Q: The target is an HTH cro/C1-type domain-containing protein from unclassified Porticoccaceae.

Target sequence: MTTKLSRKSSKNPSQKQSKKPSKMTTAGQALLDDVLAIKAGASAKTWSPEQLLVISVRKELHKTQPAFAKLLGIPVGTLRDWEQGRKQPDSAAVTLIKVAQRHPQVLEQLVA

Starting minibinder: SDEAIEEILAILESKGFSPEEIKDFKEIIKEFAKEFGSEEFAEELKEIIKTSSAKELEKIMKFLRIQYLLMQ

Backbone model:
């Protein structure tokens, strides 16, 4: 008679800032649990140095993927492929990313 | 605390990590300790690092660097 209406909204993290003063946050504990998994041999994901470079420079410049792709003069799909590790930037692209890191204003003027 | 962080760095040095890698990791640990609310993060990470091989530490440091970059 009762049916399967499971229209339950159960994705609400109660934003309760209880006074847990010196205790590590839940996010910090989750991060340490991931570190332990990595140590135990979890090898689900590896990151190449080029992938890290691309992501780190974009974040350092505070740009979205479309904005960074525009700054580099490349298609956004190419940038996404680099960040996800599906493709590798060639040496000229790596050099361009390093220029963006050290002298972003030069590239910004060219894109204007 | 600073003491746990310094112990971590000494372990990394003894395992042969370069000064540049150690300097980068120091900043990463400091920011995570601030973000996650105390010296307990650094103390627990220290205990994990104390029992880790250099190969395990390479993986751990890479993982934490990626998480740090995503947090920025």
């Amino acid at each position: 008679m009762t049916t399967k209406l499971s229209r339950k909204s159960s994705k609400n993290p109660s934003q309760k800032q209880s006074k847990k003063p010196s205790k590590m946050t839940t996010a910090g504990q989750a991060l340490l649990d991931d570190v332990l998994a990595i140590k135990a041999g979890a090898s689900a994901k590896t990151w190449s140095p080029e992938q890290l470079l691309v992501i780190s420079v974009r974040k350092e410049l505070h740009k979205t993927q479309p904005a960074f792709a525009k700054l580099l003069g490349i298609p956004v799909g190419t940038l996404r492929d680099w960040e996800q590790g599906r493709k590798q930037p060639d040496s000229a692209a790596v050099t361009l990313i390093k220029v963006a890191q050290r002298h972003p204003q030069v590239l910004e003027q060219l894109v204007a | 605390s600073d003491e746990a962080i310094e112990e971590i760095l000494a372990i990394l040095e003894s395992k042969g990590f370069s000064p540049e890698e150690i300097k980068d990791f120091k900043e990463i640990i400091k920011e995570f300790a601030k973000e996650f609310g105390s010296e307990e993060f650094a103390e627990e990470l220290k205990e994990i690092i104390k029992t880790s091989s250099a190969k395990e530490l390479e993986k751990i440091m890479k993982f934490l660097r990626i998480q740090y970059l995503l947090m920025q």

A: Every structure and binding effect described here comes from computed predictions, not laboratory measurements.

Q: In the first trial, is the binder's F36L+T51A variant predicted to bind the target worse?

A: No, about equally. In helix 2, L36 keeps the backbone hydrogen bond to target T25 and the packing on A27 and G28, though it misses L31. In helix 3, A51 has no hydroxyl for target K39, but binder E56 forms a salt bridge there, perhaps compensating. The starting design remains the parent.

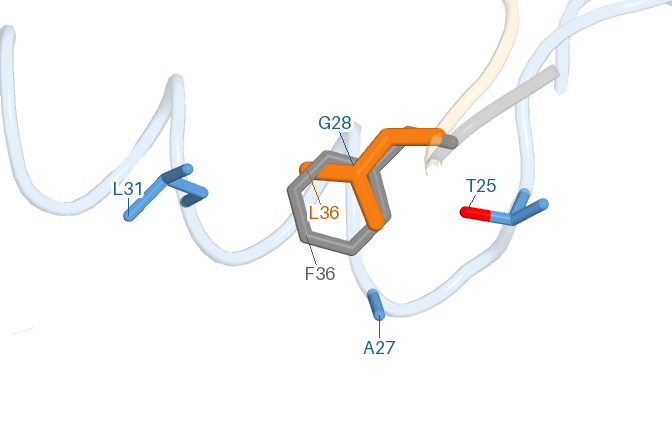
F36L near target T25, A27, G28 and L31, with the old side chain gray, the new one orange and target residues blue. The close-ups each come from a single predicted structure, whose polar contacts are dashed; some don't hold up in repeat predictions, and the text doesn't count them.

Q: Is E35D+E44R expected to keep, gain or lose binding?

A: Likely to keep it. Position 35 in helix 2 only grazes target T25 either way. In helix 3, R44 still lies against target L32 and adds a hydrogen bond to Q29, so this spot seems to accept either charge. The parent stays.

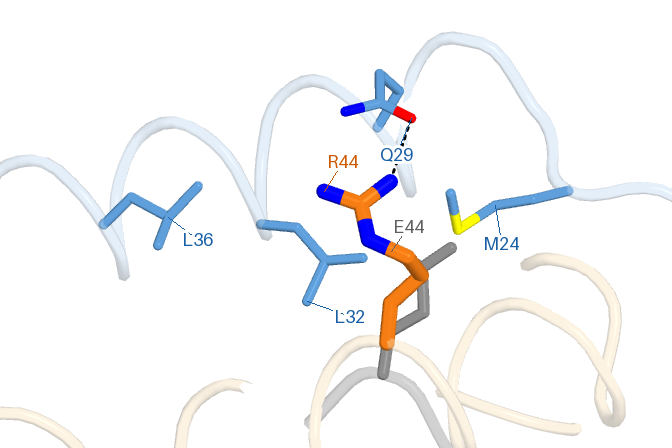
E44R near target M24, Q29, L32 and L36.

Q: Does F32Y+F63Q leave predicted binding intact?

A: No, it impairs it. In the parent, F32 in helix 2 touches target L31, while F63 in helix 4 covers L31, D34, V35 and I38. Polar groups may suit this largely hydrophobic patch poorly, but the variant cannot be placed reliably, so its contacts are unknown. Neither mutation is kept.

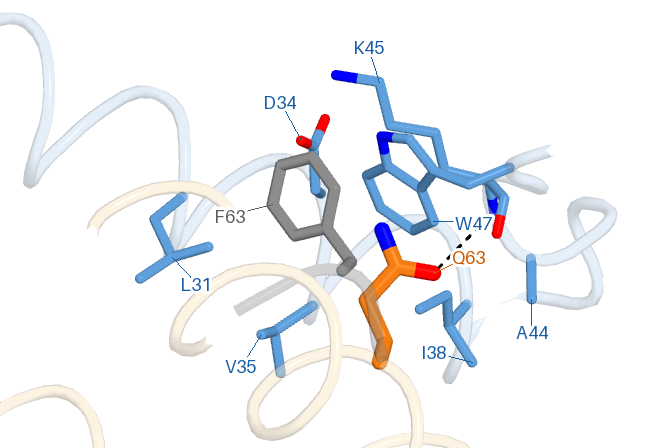
F63Q near target L31, D34, V35, I38 and W47.

Q: Is E40V+K59Q likely to strengthen binding?

A: No, it is probably neutral. V40 in helix 3 rests on target M24, which the glutamate hardly reached, while Q59 in helix 4 loosens the lysine's contact with target I38. These small changes may cancel, and the parent is unchanged.

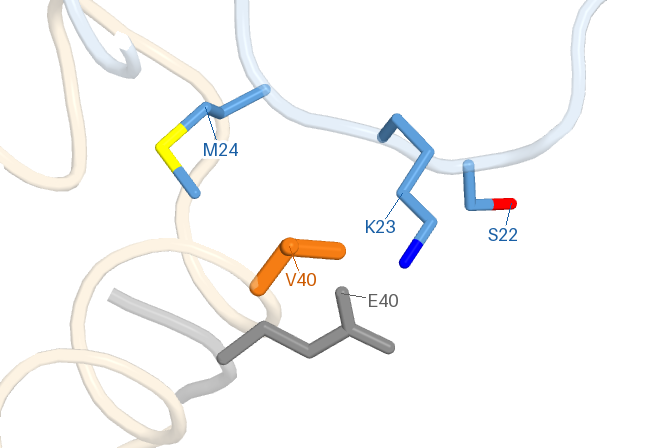
E40V near target S22, K23 and M24.

Q: Is K62Y going to bind worse in the prediction?

A: No, better. The lysine in helix 4 only brushed target W47. The tyrosine packs against W47 and L52 and hydrogen-bonds to the backbone of S48, while binder I66 trades target W47 for Q51. A ring with a polar tip seems well matched to hydrophobic side chains beside exposed backbone. This becomes the parent.

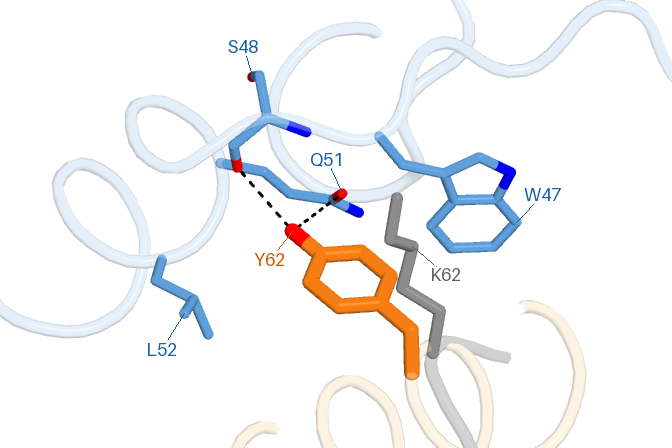
K62Y near target W47, S48, Q51 and L52.

Q: Should F41Y+I66L be expected to keep, gain or lose binding?

A: Likely to lose it. Y41 in helix 3 touches target M24, L31 and L32 as phenylalanine did, but brings a hydroxyl to a greasy site. L66 in helix 4 keeps target L52 and swaps Q51 and I55 for W47. Either change could be responsible, and both are dropped.

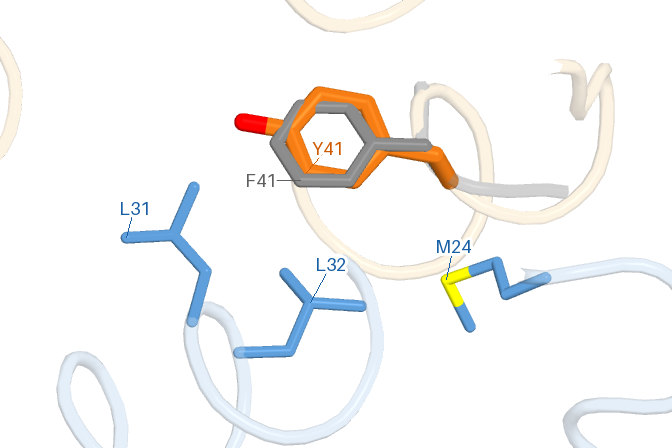
F41Y near target M24, L31 and L32.

Q: Does modelled binding survive F32S+K59L intact?

A: No, it weakens. Serine at 32 loses the ring's contact with target L31, and L59, like the lysine, scarcely meets target I38. The lost hydrophobic cover is a plausible cause, though leucine may contribute. The parent stands.

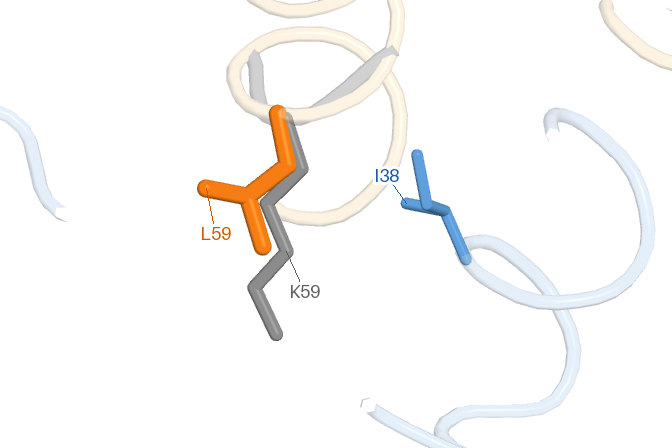
K59L near target I38.

Q: Is the next trial, S38T+I48Y+Q67P, likely to strengthen binding?

A: No, it probably weakens it. In helix 3, T38 loses serine's contact with target M24. Y48 keeps target V35 and L36 and adds L32, but gives up a backbone hydrogen bond to K39. P67 still touches target L31, though proline could strain helix 4. The causes cannot be separated, and none of these mutations goes forward.

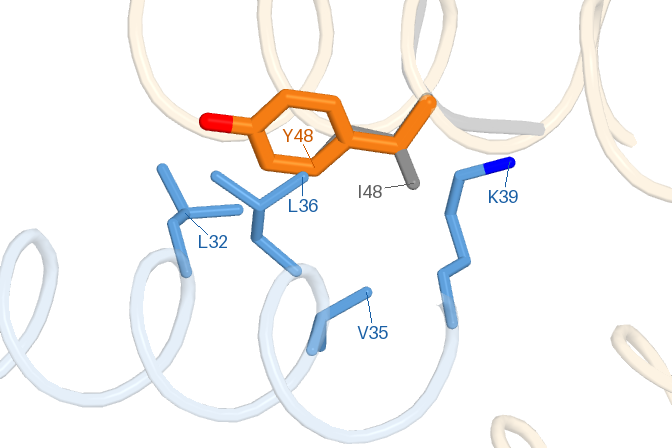
I48Y near target L32, V35, L36 and K39.

Q: Is F41V+Q72W predicted to bind worse?

A: Yes, worse. F41 spans target M24, L31 and L32, whereas the smaller valine reaches only M24, probably leaving a gap. At the binder's tail, W72 replaces a backbone hydrogen bond to target K59 with packing, which may also matter. The parent is retained.

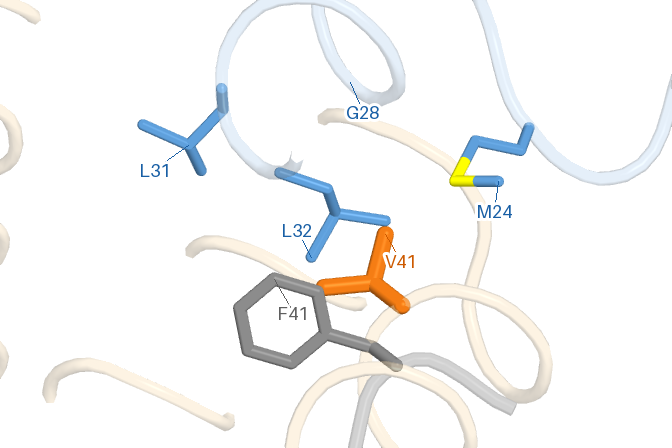
F41V near target M24, G28, L31 and L32.

Q: What is expected of F63A: keeping, gaining or losing binding?

A: Likely keeping it. Alanine gives up target L31, D34, V35 and I38, retaining only W47. Binder K59 and I66 settle onto target I38 and W47 respectively, perhaps making up the difference. The ring appears dispensable here despite its broad reach, but with no gain the parent keeps F63.

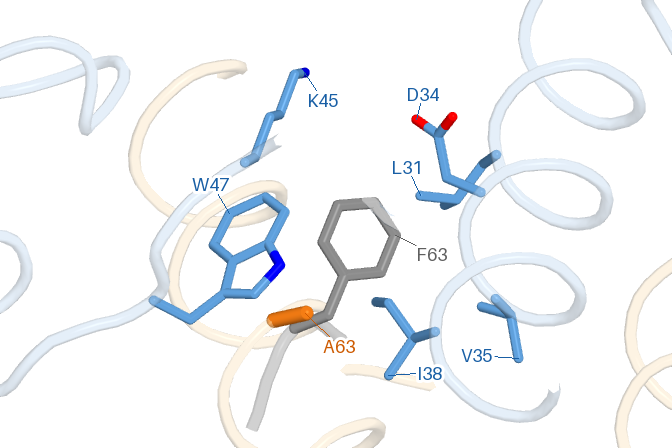
F63A near target L31, D34, V35, I38 and W47.

Q: Does E44D+K59L leave binding intact in the prediction?

A: No, it impairs it. D44 still touches target L32, L59 moves toward target A42, and binder I66 loses target Q51. The contacts explain little. Both trials containing K59L fare worse, which casts suspicion on leucine without isolating it. The pair is discarded.

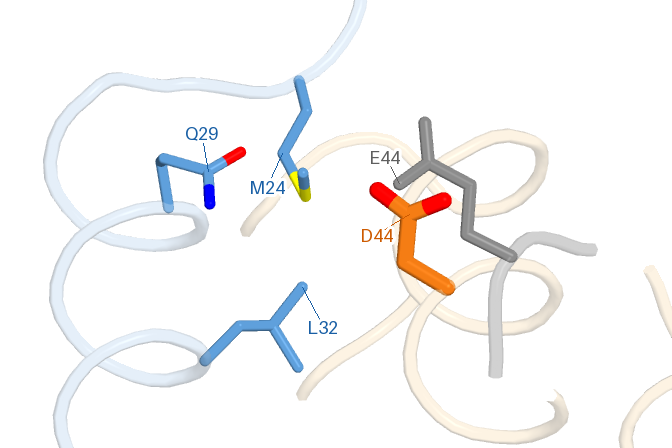
E44D near target M24, Q29 and L32.

Q: Is K34A+K59Q likely to strengthen binding?

A: Yes, and the predicted gain is large. Position 34 in helix 2 has no lasting target contact before or after. Q59 packs on target W47 and hydrogen-bonds to its backbone, where lysine made only glancing contact, although several binder contacts with target K39 disappear. The earlier K59Q trial was neutral, so Y62, now present, may help position the amide, or K34A may contribute indirectly. Both mutations enter the parent.

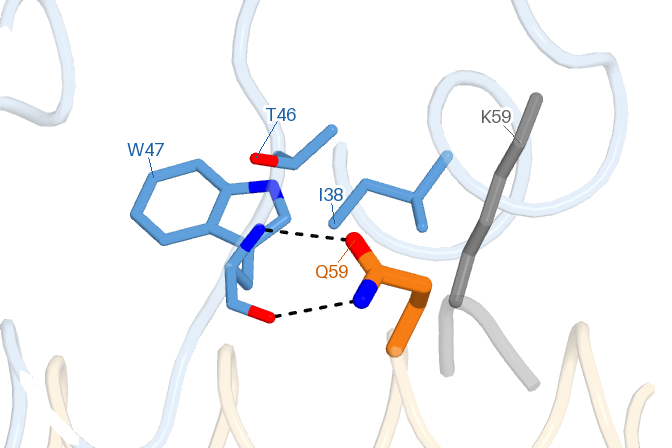
K59Q near target I38, T46 and W47.

Q: Is the E56P+Q67E+Y68H variant modelled as binding worse?

A: No, better. P56 trades a salt bridge with target K39 for packing against it, and binder I60 gains target I38 and K39. Proline often fits near the start of a helix, as here in helix 4. E67 keeps the contact with target L31, and position 68 still has no steady partner. Closer packing may explain the gain, and all three mutations are carried forward together.

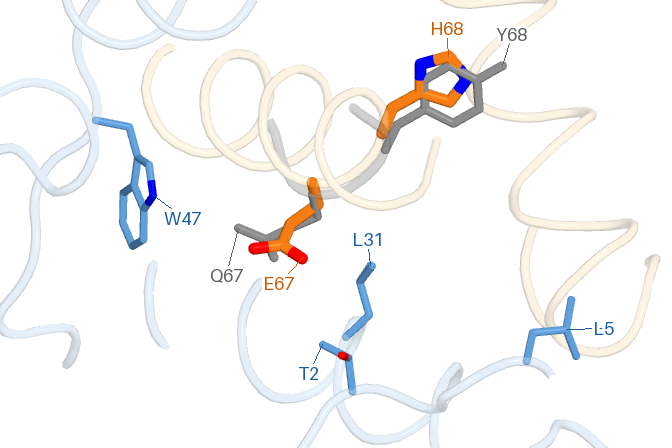
Q67E and Y68H near target T2, L5, L31 and W47.

Q: Is E35H+L64Y+L70V expected to keep, gain or lose binding?

A: Likely to lose a great deal. L64 in helix 4 sits on target L31 and V35, but tyrosine keeps only V35. The binder shifts, and its P56 and I60 leave target K39. Positions 35 and 70 stay marginal to the interface, so crowding by tyrosine is the likeliest explanation, though unproven. The parent holds.

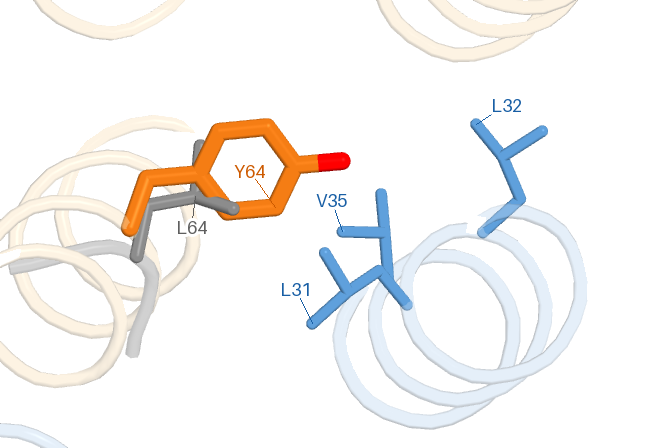
L64Y near target L31, L32 and V35.

Q: Does P56Q+Y62N+I66Y leave predicted binding intact?

A: No, it impairs it severely. Q56 adds a hydrogen bond to the backbone of target K39, and Y66 keeps most of isoleucine's partners. N62 bonds to the backbone of target W47 but loses tyrosine's packing on S48 and P49, while binder Q59 loses its own bond to W47. New hydrogen bonds apparently cannot make up for disturbing this loop contact. Nothing is adopted.

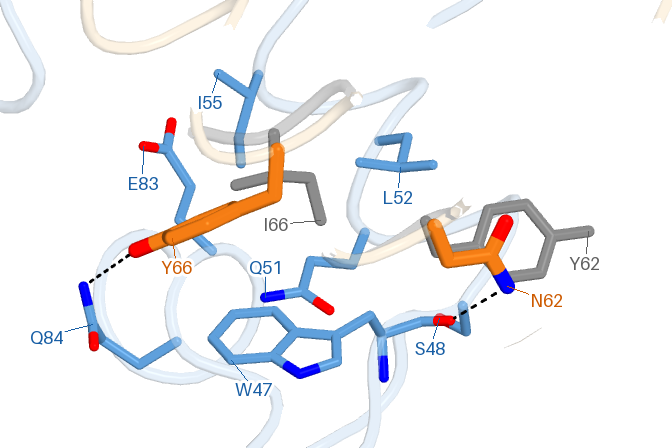
I66Y and Y62N near target W47, S48, Q51, L52 and I55.

Q: Is E40D+L45F+F63R likely to strengthen binding?

A: No, it probably weakens it. D40 gains hydrogen bonds to target S22 and K23, and F45 in helix 3 reaches target V35 as well as L32. R63 forms a salt bridge with target D34 but loses V35, and binder P56 and I60 slip off target K39. Extra bulk or a partly buried charge may outweigh the new bonds. The parent stays.

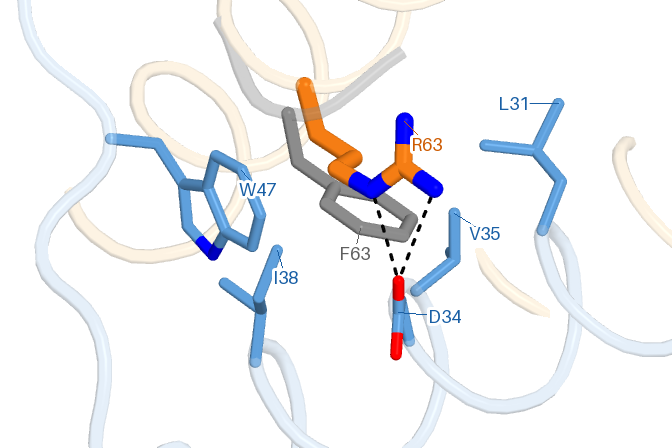
F63R near target L31, D34, V35, I38 and W47.

Q: Is Y62E predicted to bind worse?

A: Yes, far worse. Tyrosine lies across target W47, S48, P49 and L52, while glutamate finds no stable contact. Binder Q59 also loses target T46 and its hydrogen bond to W47, suggesting that the ring supports its neighbor's grip on the loop. Y62 remains in the parent.

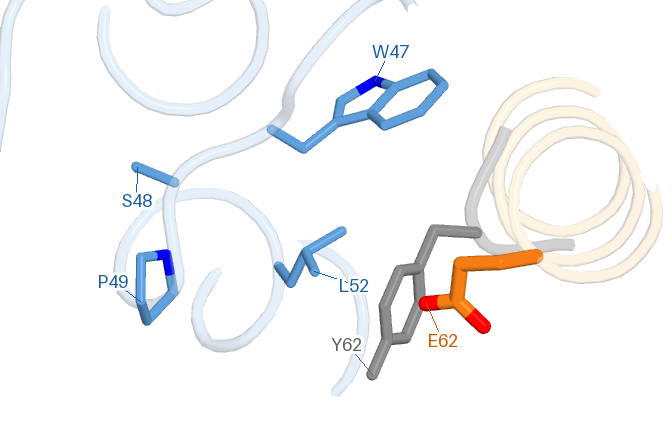
Y62E near target W47, S48, P49 and L52.

Q: Would L45I+I48Q be expected to keep, gain or lose binding?

A: Likely to lose it heavily. In the parent's helix 3, L45 meets target L32, and I48 meets V35, L36 and K39. A polar amide may suit that surface badly, and branched isoleucine may disturb the helix, but no trustworthy binding arrangement emerges to show either. Both mutations are dropped.

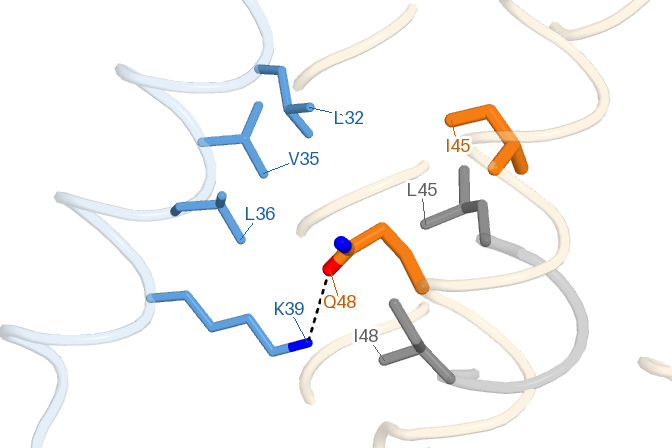
I48Q and L45I near target L32, V35, L36 and K39.

Q: Does R65K+I66Y leave modelled binding intact?

A: Yes, and it improves it. In helix 4, K65 touches target L52 as arginine did, and Y66 meets the same target W47, Q51, L52 and I55 as isoleucine. The larger ring may fill the site better, but unchanged partners cannot show which mutation helps. The earlier loss with I66Y therefore probably owes more to its companions. This becomes the parent.

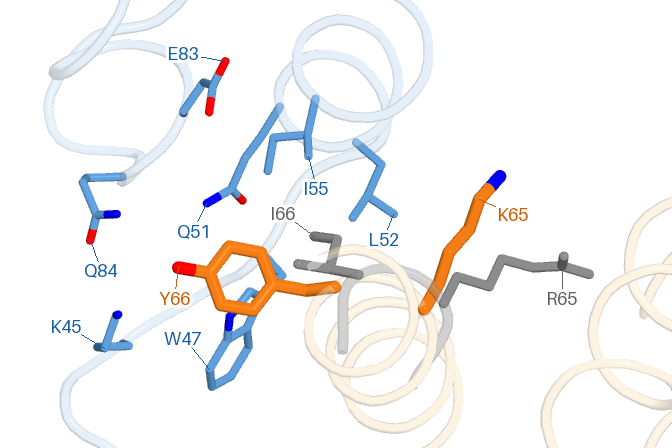
I66Y and R65K near target W47, Q51, L52 and I55.

Q: Which design is best overall?

A: That last parent, carrying K34A+E56P+K59Q+K62Y+R65K+I66Y+Q67E+Y68H. It is predicted to bind far better than the start, with a confidently modelled interface.

Final sequence: SDEAIEEILAILESKGFSPEEIKDFKEIIKEFAAEFGSEEFAEELKEIIKTSSAKPLEQIMYFLKYEHLLMQ

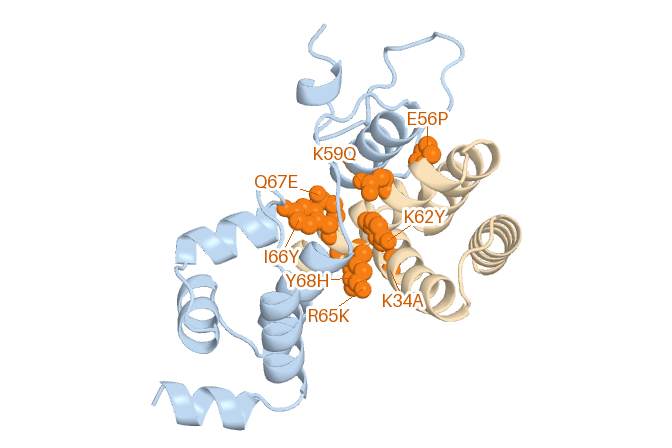
The final complex, with the target pale blue, the binder pale orange and side chains that differ from the start as orange spheres.

Q: What does this target want from a binder?

A: The predictions favor covering two surfaces. The first, around target L31, L32, V35, L36 and I38, takes hydrophobic side chains: binder F32, F41, L45, I48, I60 and L64, with P56 against target K39. Binder positions 36, 44 and 63 allow some variation.

The second runs from target T46 to I55. The clearest preference is for tyrosine at binder 62, lying across W47, P49 and L52. Beside it, the favored combination has glutamine at 59 bonding to the target backbone and tyrosine at 66 reaching I55.

The predictions argue against short or charged side chains at 62. More tentatively, since those mutations come in groups, they disfavor leucine at 59, extra bulk at 64, and smaller or more polar residues at 32, 41 and 48. An added hydrogen bond or salt bridge is a poor trade if it unsettles this packing.